# Side-chain changes in a minibinder against a Pectinidae leucine-rich repeat protein

The target is leucine-rich repeat-containing protein 40-like isoform X2 from Pectinidae, possibly a single domain of it.

Target sequence: MAAEAALVAQRLQEAQENNKIELNMSDNKLSEFPEEMSEMTDIQTLDISKNQFTCLPDVVYQYSKLHRLKLDHNHISDIDVERLIQMSSLQEVDLRGNPLSPEAKCRLQESSIKVLLDRPEEGDS

Starting binder: SMTLLEQVRALRERTRRYIERQERAGNSGEIRRRLATARRIFRTLSRMAERLEAAERAVAAGNPSGRLSKSDEKIMRIMLSLLQRALAELEQ

Predicted starting complex, target first:
Amino acid sequence: MAAEAALVAQRLQEAQENNKIELNMSDNKLSEFPEEMSEMTDIQTLDISKNQFTCLPDVVYQYSKLHRLKLDHNHISDIDVERLIQMSSLQEVDLRGNPLSPEAKCRLQESSIKVLLDRPEEGDS
Amino acid sequence: SMTLLEQVRALRERTRRYIERQERAGNSGEIRRRLATARRIFRTLSRMAERLEAAERAVAAGNPSGRLSKSDEKIMRIMLSLLQRALAELEQ
């Protein structure tokens, strides 16, 4: 918890120095998001790829201005597809490299969001 | 009430003292992990202080546009809250 909170604060400072609307937390062994991040309502691009998330943090659904969301290469199996689809500003989501259910993949592909997913397995046995 | 810069400086000094205590306590793996986190806290607070000090110098020199924007101030208060909680957790 302490290490994760300190890392997020450092990356907010870096984002503030370069591009205040984009937060890159990629490749950091994160599994949860600090509750204080619920106040970062202006984020337009969030990259939490290559971490250890098992679900999408609830705070992310509150980012009403989010356009791009990179979630690739986590352990996400539990995602609220209906809430994600209802995020009106969301244009692109990268979910490759996650153990999503076929049902979740199907529902995401039916949405207006550009969703990057693993290719279907051709599990001919 | 304390200014943002005063709060940042206070937390930085508290972090410095924590680091000093942990360095005296030994060199175990747990101590090294706590130190790595504390040093990240200290470096982040130092950068925050530098930016706030630069903003104050700009205003004092007659450049009021150098003042931190309300949006930037909000983000720095979020950062301060994260770092305060992180240090409090380390101290337990």

All structures and binding changes described here are computed predictions, not measurements.

## 1. Position 82, leucine to isoleucine

The change p.Leu82Ile outperforms the starting design in silico. From the binder's third helix, Leu82 reaches Ala5, Val8 and Ala9 on the target's N-terminal helix, along with Pro34 and Glu36. Isoleucine keeps these partners except Val8. Nearby, binder Arg85 gains a salt bridge to target Glu35, while binder Met79 leaves target Ala9.

Isoleucine is similarly hydrophobic but branches closer to the backbone, which may suit a shallow surface lined by alanine and proline. The contacts alone do not settle the reason. Ile82 enters the baseline, the best design so far.

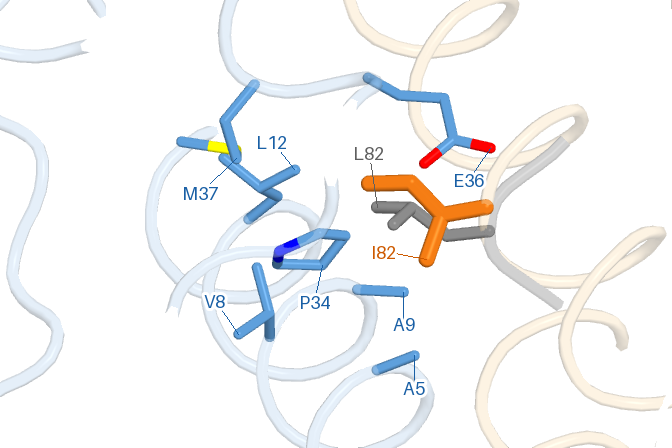
The p.Leu82Ile site, with the old side chain in gray, the new one in orange, and target residues including Ala5, Val8, Ala9, Pro34 and Glu36 in blue. The close-ups each come from a single predicted structure, whose polar contacts are dashed; some don't hold up in repeat predictions, and the text doesn't count them.

## 2. Position 75, isoleucine to tryptophan

With p.Ile75Trp comes a predicted gain. Ile75, earlier in the third helix, lies against target Gln16 and Met40. Tryptophan retains both and extends to Leu12, Ala15 and Lys20. On the second helix, binder Arg47 and Arg51 also settle against target Glu17.

The likely explanation is that this patch has more surface than isoleucine can cover. A broad indole ring can bury both hydrophobic side chains and the aliphatic stems of glutamine and lysine. Trp75 is carried forward.

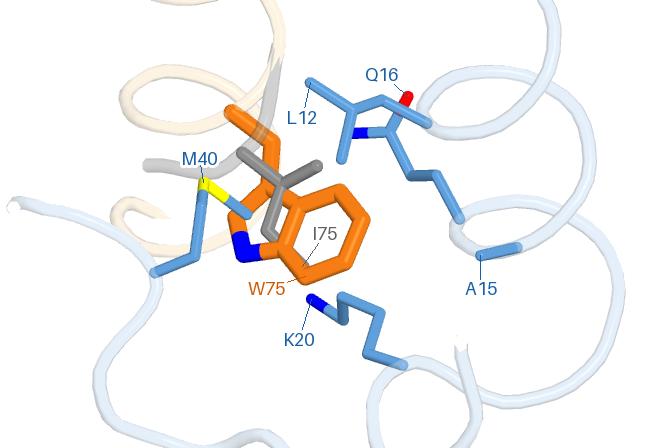
The p.Ile75Trp change beside target Leu12, Ala15, Gln16, Lys20 and Met40.

## 3. Position 44, threonine to tyrosine

A large predicted loss follows p.Thr44Tyr. Thr44, on the second helix, rests against target Gln13. Tyrosine instead contacts and hydrogen-bonds to Gln10, with a backbone hydrogen bond to Gln13.

Its neighbours pay for this: binder Arg40 stops packing against target Gln10, binder Ile41 leaves target Ala6, and binder Arg47 loses its packing with target Glu17. The ring is probably too bulky for the space between the helices, and the new hydrogen bonds do not appear to compensate. Thr44 stays.

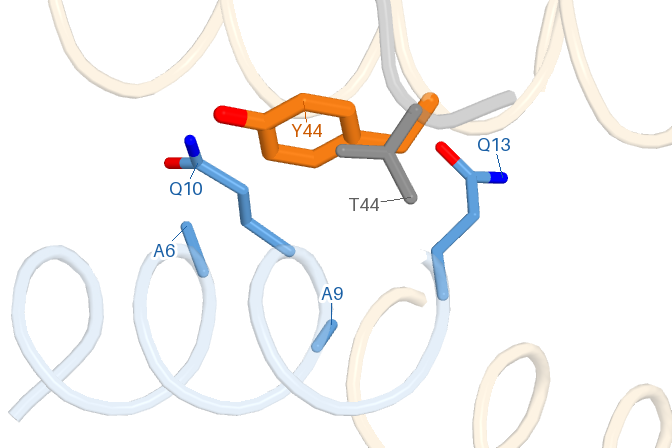
The p.Thr44Tyr change with target Ala6, Ala9, Gln10 and Gln13.

## 4. Position 79, methionine to leucine

The change p.Met79Leu is predicted to be neutral. Met79 sits on the third helix against target Leu12 and Gln13. Leucine holds both and adds Ala9, but binder Ile82 gives up that same alanine. Binder Thr44 gains a backbone hydrogen bond to target Gln13, while binder Ser71 loses its hydrogen bond to target Lys20.

This looks like an even trade between hydrophobic side chains of similar size. The baseline keeps Met79.

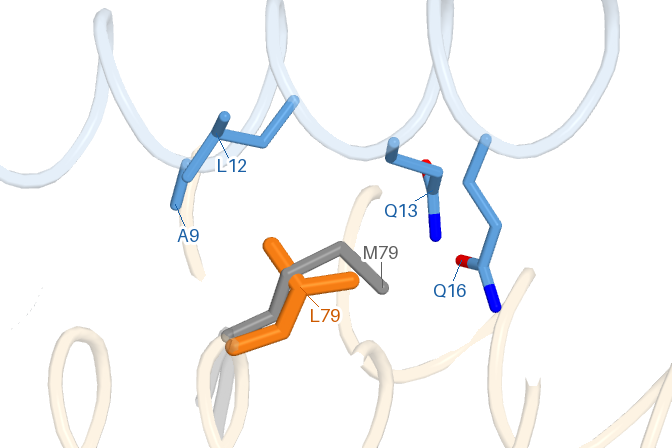
The p.Met79Leu change facing target Ala9, Leu12, Gln13 and Gln16.

## 5. Position 51, arginine to glutamine

The design carrying p.Arg51Gln is a better predicted binder than the baseline. Arg51, on the second helix, hydrogen-bonds to target Gln16 and lies against both Gln16 and Glu17. Glutamine hydrogen-bonds to both, while packing only against Glu17. Binder Met79 now reaches target Gln16, although binder Arg47 loses packing with target Glu17 and binder Asp72 loses a backbone hydrogen bond to target Gln16.

Removing a positive charge beside a glutamate might seem costly, but Arg51 forms no salt bridge there. The shorter amide, able to donate and accept hydrogen bonds, plausibly fits this polar pair better. Gln51 joins the baseline.

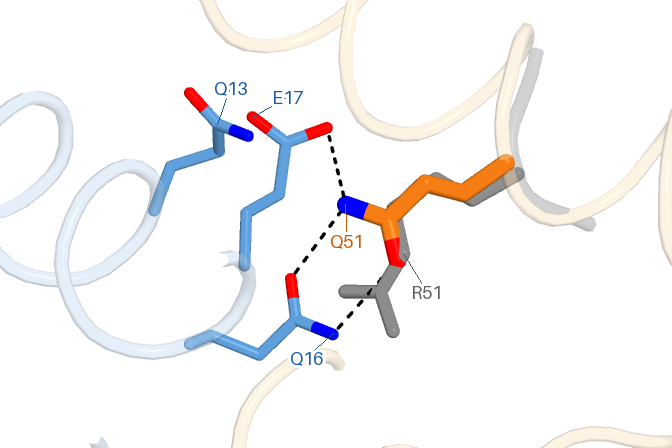
The p.Arg51Gln change near target Gln13, Gln16 and Glu17.

## 6. Position 82, isoleucine to serine

In silico, p.Ile82Ser underperforms by a wide margin. Where isoleucine sits snugly against target Ala5, Ala9, Pro34 and Glu36, serine only grazes the alanines and the proline. The hydrogen bond from binder Ser71 to target Lys20 also goes.

A small hydroxyl-bearing side chain presumably leaves this largely nonpolar patch unfilled. Together with step 1, this suggests that the position needs hydrophobic volume and is sensitive to its shape. Ile82 remains.

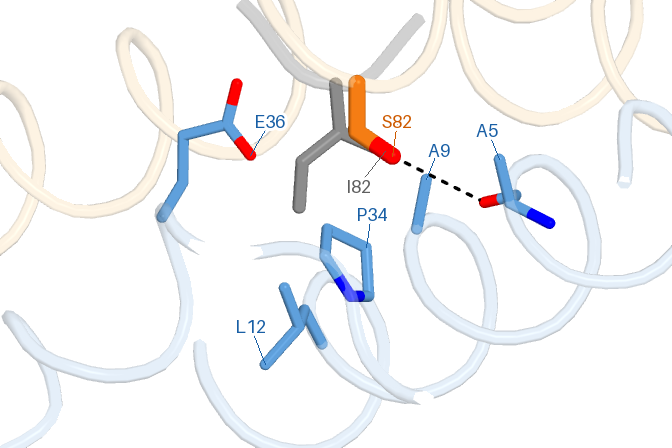
The p.Ile82Ser change among target Ala5, Ala9, Leu12, Pro34 and Glu36.

## 7. Position 43, arginine to leucine

Predicted binding is essentially unchanged by p.Arg43Leu. This second-helix residue makes only glancing contact with target Gln10, as either arginine or leucine. It probably lies too far toward the rim for its charge or hydrophobicity to matter much. Arg43 is retained.

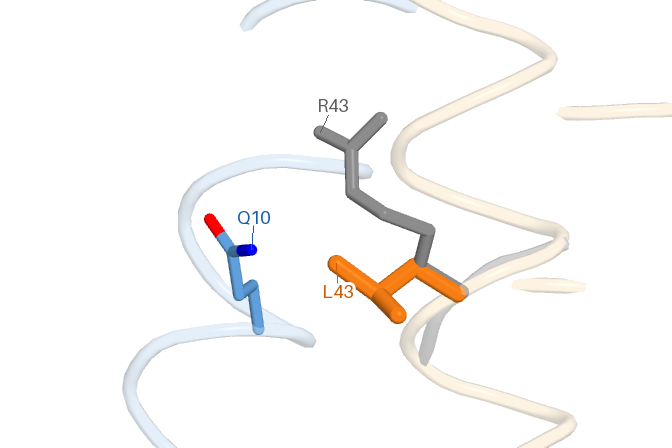
The p.Arg43Leu change next to target Gln10.

## 8. Position 74, lysine to arginine

The change p.Lys74Arg brings neither a predicted gain nor a loss. From the third helix, Lys74 hydrogen-bonds to the backbone of target Glu39, and arginine does the same. Both offer a long, positively charged donor to a backbone carbonyl, and the guanidinium group finds no additional partner. Lys74 stays.

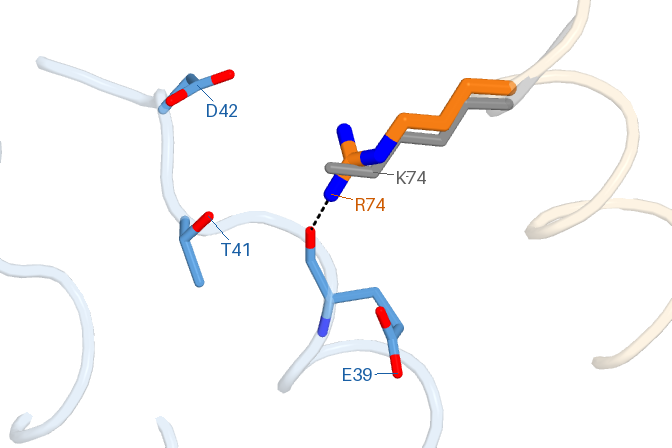
The p.Lys74Arg change with target Glu39, Thr41 and Asp42.

## 9. Position 40, arginine to glutamine

With p.Arg40Gln, the design performs about as well as the baseline in silico. Arg40, on the second helix, lies across target Ala6, Leu7 and Gln10 and hydrogen-bonds to Gln10. Glutamine preserves that bond and the Ala6 contact but sheds the remaining packing, and binder Ile82 slips off target Ala9.

Arginine's charge and full reach therefore seem dispensable, at least while the hydrogen bond survives. The baseline keeps Arg40.

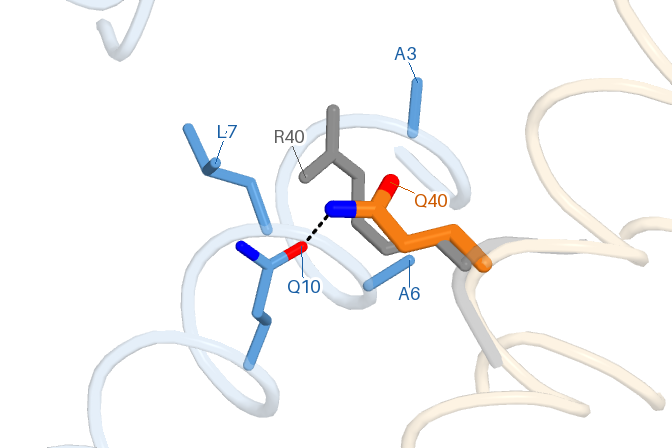
The p.Arg40Gln change against target Ala3, Ala6, Leu7 and Gln10.

## 10. Position 78, isoleucine to tyrosine

The change p.Ile78Tyr is predicted to be strongly deleterious. Ile78, on the third helix, rests on target Glu39 and Met40. Tyrosine keeps Met40 but leaves Glu39 for Leu12, Pro34 and Glu36. Farther away, binder Gln51 trades its hydrogen bonds to target Gln16 and Glu17 for one to Gln13, and the bond between binder Ser71 and target Lys20 disappears.

These distant shifts suggest that accommodating the ring disturbs how the binder sits, so touching more of the target need not mean fitting it better. Ile78 is kept.

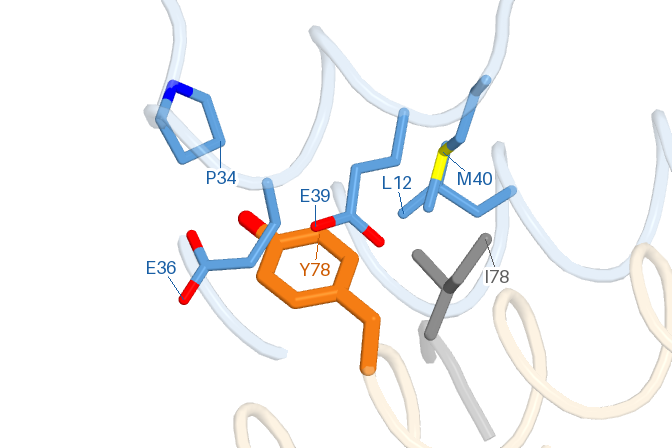
The p.Ile78Tyr change amid target Leu12, Pro34, Glu36, Glu39 and Met40.

## 11. Position 86, alanine to leucine

Introducing p.Ala86Leu makes a much poorer predicted binder. Ala86, late in the third helix, touches target Ala2, and leucine extends to Ala5 and Ala6 as well. Meanwhile, binder Ile41 loses target Ala6, and the hydrogen bonds from binder Gln51 and Ser71 to target Glu17 and Lys20, respectively, are lost.

An alanine-rich face lets helices approach closely, so leucine may act as a wedge despite its compatible chemistry. Ala86 remains.

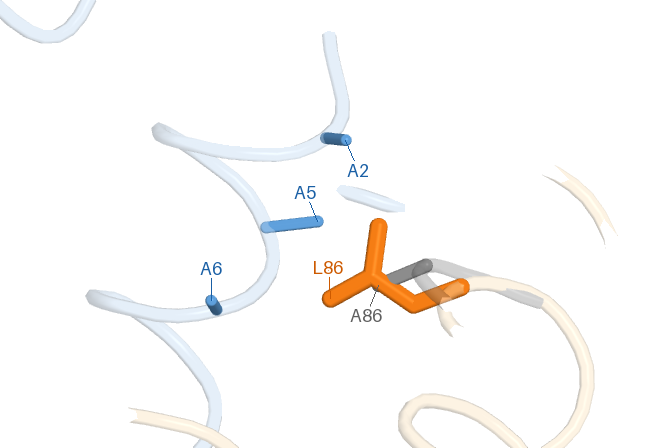
The p.Ala86Leu change opposite target Ala2, Ala5 and Ala6.

## 12. Position 81, serine to threonine

The predicted effect of p.Ser81Thr is negligible. Ser81, on the third helix, contacts and hydrogen-bonds to target Glu36. Threonine keeps the contact without the bond, and binder Ser71 again releases target Lys20.

Neither hydrogen bond appears essential, perhaps because water competes well for such polar groups. Since the Ser71 bond also vanishes in neutral steps, its loss is a poor explanation for the large predicted losses elsewhere. Ser81 stays.

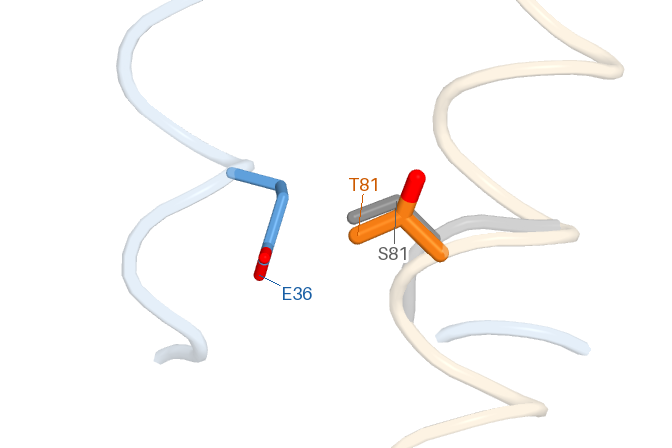
The p.Ser81Thr change beside target Glu36.

## 13. Position 40, arginine to phenylalanine

The p.Arg40Phe design underperforms the baseline in silico. Phenylalanine covers the same target residues as arginine, Ala6, Leu7 and Gln10, but cannot hydrogen-bond to Gln10. Binder Thr44 gains a backbone hydrogen bond to target Gln13, while binder Gln51 and Ser71 lose their respective bonds to target Glu17 and Lys20.

Step 9 offers a useful contrast: glutamine keeps the Gln10 bond with less packing and is tolerated. A polar partner for Gln10 thus seems more valuable than coverage, though the ring's rigid bulk could also contribute. Arg40 is retained.

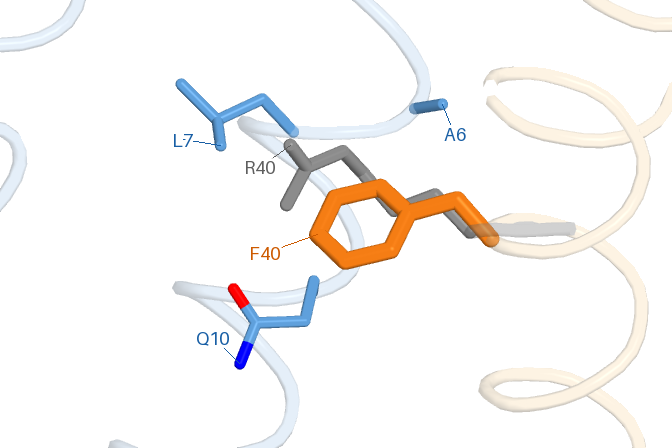
The p.Arg40Phe change over target Ala6, Leu7 and Gln10.

## 14. Position 47, arginine to histidine

Making the change p.Arg47His leaves predicted binding about level. Arg47, on the second helix, lies against target Gln13 and forms a salt bridge with Glu17. Histidine keeps only the Gln13 contact. The ion pair may be worth little once the cost of shedding water is paid, and binder Gln51 still provides a partner for target Glu17. Arg47 stays.

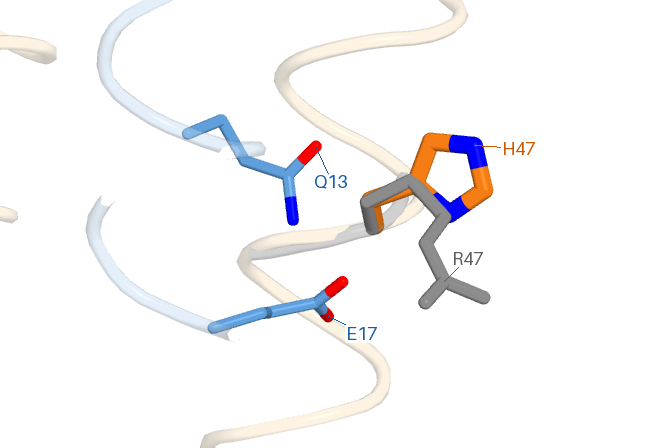
The p.Arg47His change with target Gln13 and Glu17.

## 15. Position 78, isoleucine to phenylalanine

For p.Ile78Phe, the predicted loss is large. The ring abandons isoleucine's target partners, Glu39 and Met40, for Leu12, Pro34 and Glu36. Binder Lys74 also loses its hydrogen bond to the backbone of target Glu39.

Phenylalanine lacks tyrosine's hydroxyl yet takes up much the same contacts as in step 10, which points to the ring's size and shape as the shared problem. Ile78 remains.

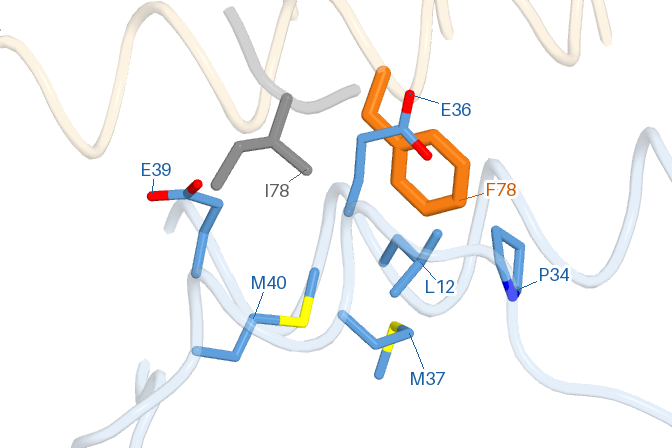
The p.Ile78Phe change surrounded by target Leu12, Pro34, Glu36, Met37, Glu39 and Met40.

## 16. Position 86, alanine to proline

In silico, p.Ala86Pro is on a par with the baseline. Proline keeps alanine's contact with target Ala2 and adds Ala5, while binder Ile82 loses target Ala9 and binder Ser71 loses its bond to target Lys20.

Proline usually strains a helix, but that may matter less this near the binder's C-terminus. Unlike leucine, it stops short of target Ala6 and leaves binder Ile41 in contact there, consistent with a limit on side-chain reach. Ala86 is kept.

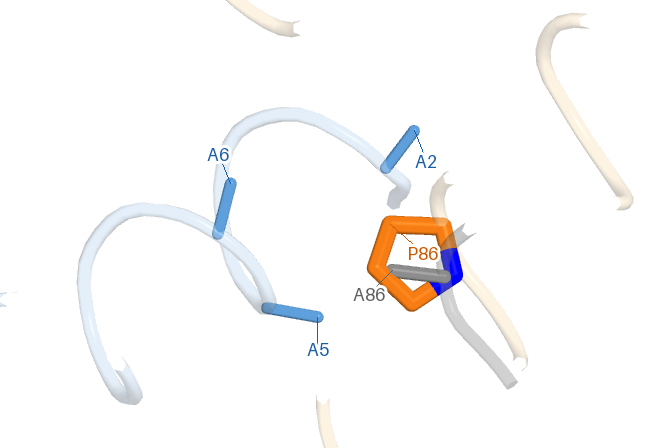
The p.Ala86Pro change facing target Ala2, Ala5 and Ala6.

## The best design

The best design is the baseline set in step 5, combining p.Leu82Ile, p.Ile75Trp and p.Arg51Gln. It is a far better predicted binder than the starting design, and its interface is modelled with confidence.

Final binder: SMTLLEQVRALRERTRRYIERQERAGNSGEIRRRLATARRIFRTLSRMAEQLEAAERAVAAGNPSGRLSKSDEKWMRIMLSILQRALAELEQ

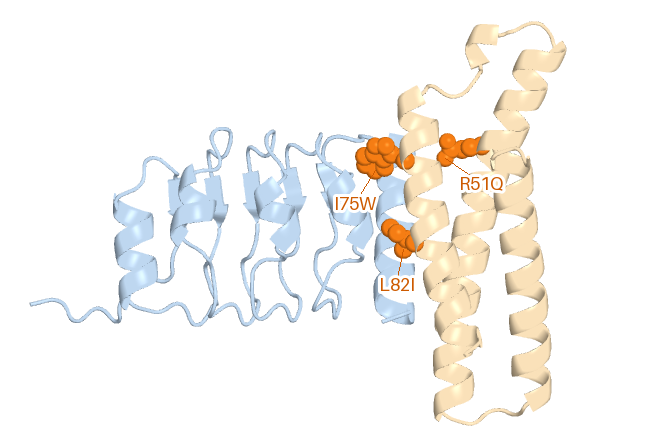
The whole final complex, with the target in pale blue, the binder in pale orange and the side chains that differ from the start as orange spheres.

## What this target wants from a binder

The predictions favor a pair of helices laid along the target's N-terminal helix, with one also covering Pro34, Glu36, Glu39 and Met40. On the binder's third helix, they favor a large aromatic at 75, where tryptophan spans target Leu12, Ala15, Gln16, Lys20, Leu23 and Met40. Binder positions 78 and 82 do best in silico with a compact, branched hydrophobe such as isoleucine, while 79 accepts methionine or leucine.

On the binder's second helix, the predictions favor polar partners for the target's polar side chains: glutamine at 51 for Gln16 and Glu17, and arginine or glutamine at 40 for Gln10. Binder positions 43, 47, 74 and 81 tolerate the alternatives tried, with no predicted benefit.

Close approaches appear to need small side chains, as with binder Thr44 and Ala86. The predictions argue against aromatic rings at binder positions 40, 44 and 78, a long hydrophobe at 86, and a small polar residue at 82. Added bulk is favored only where there seems to be room for it without displacing neighbouring contacts.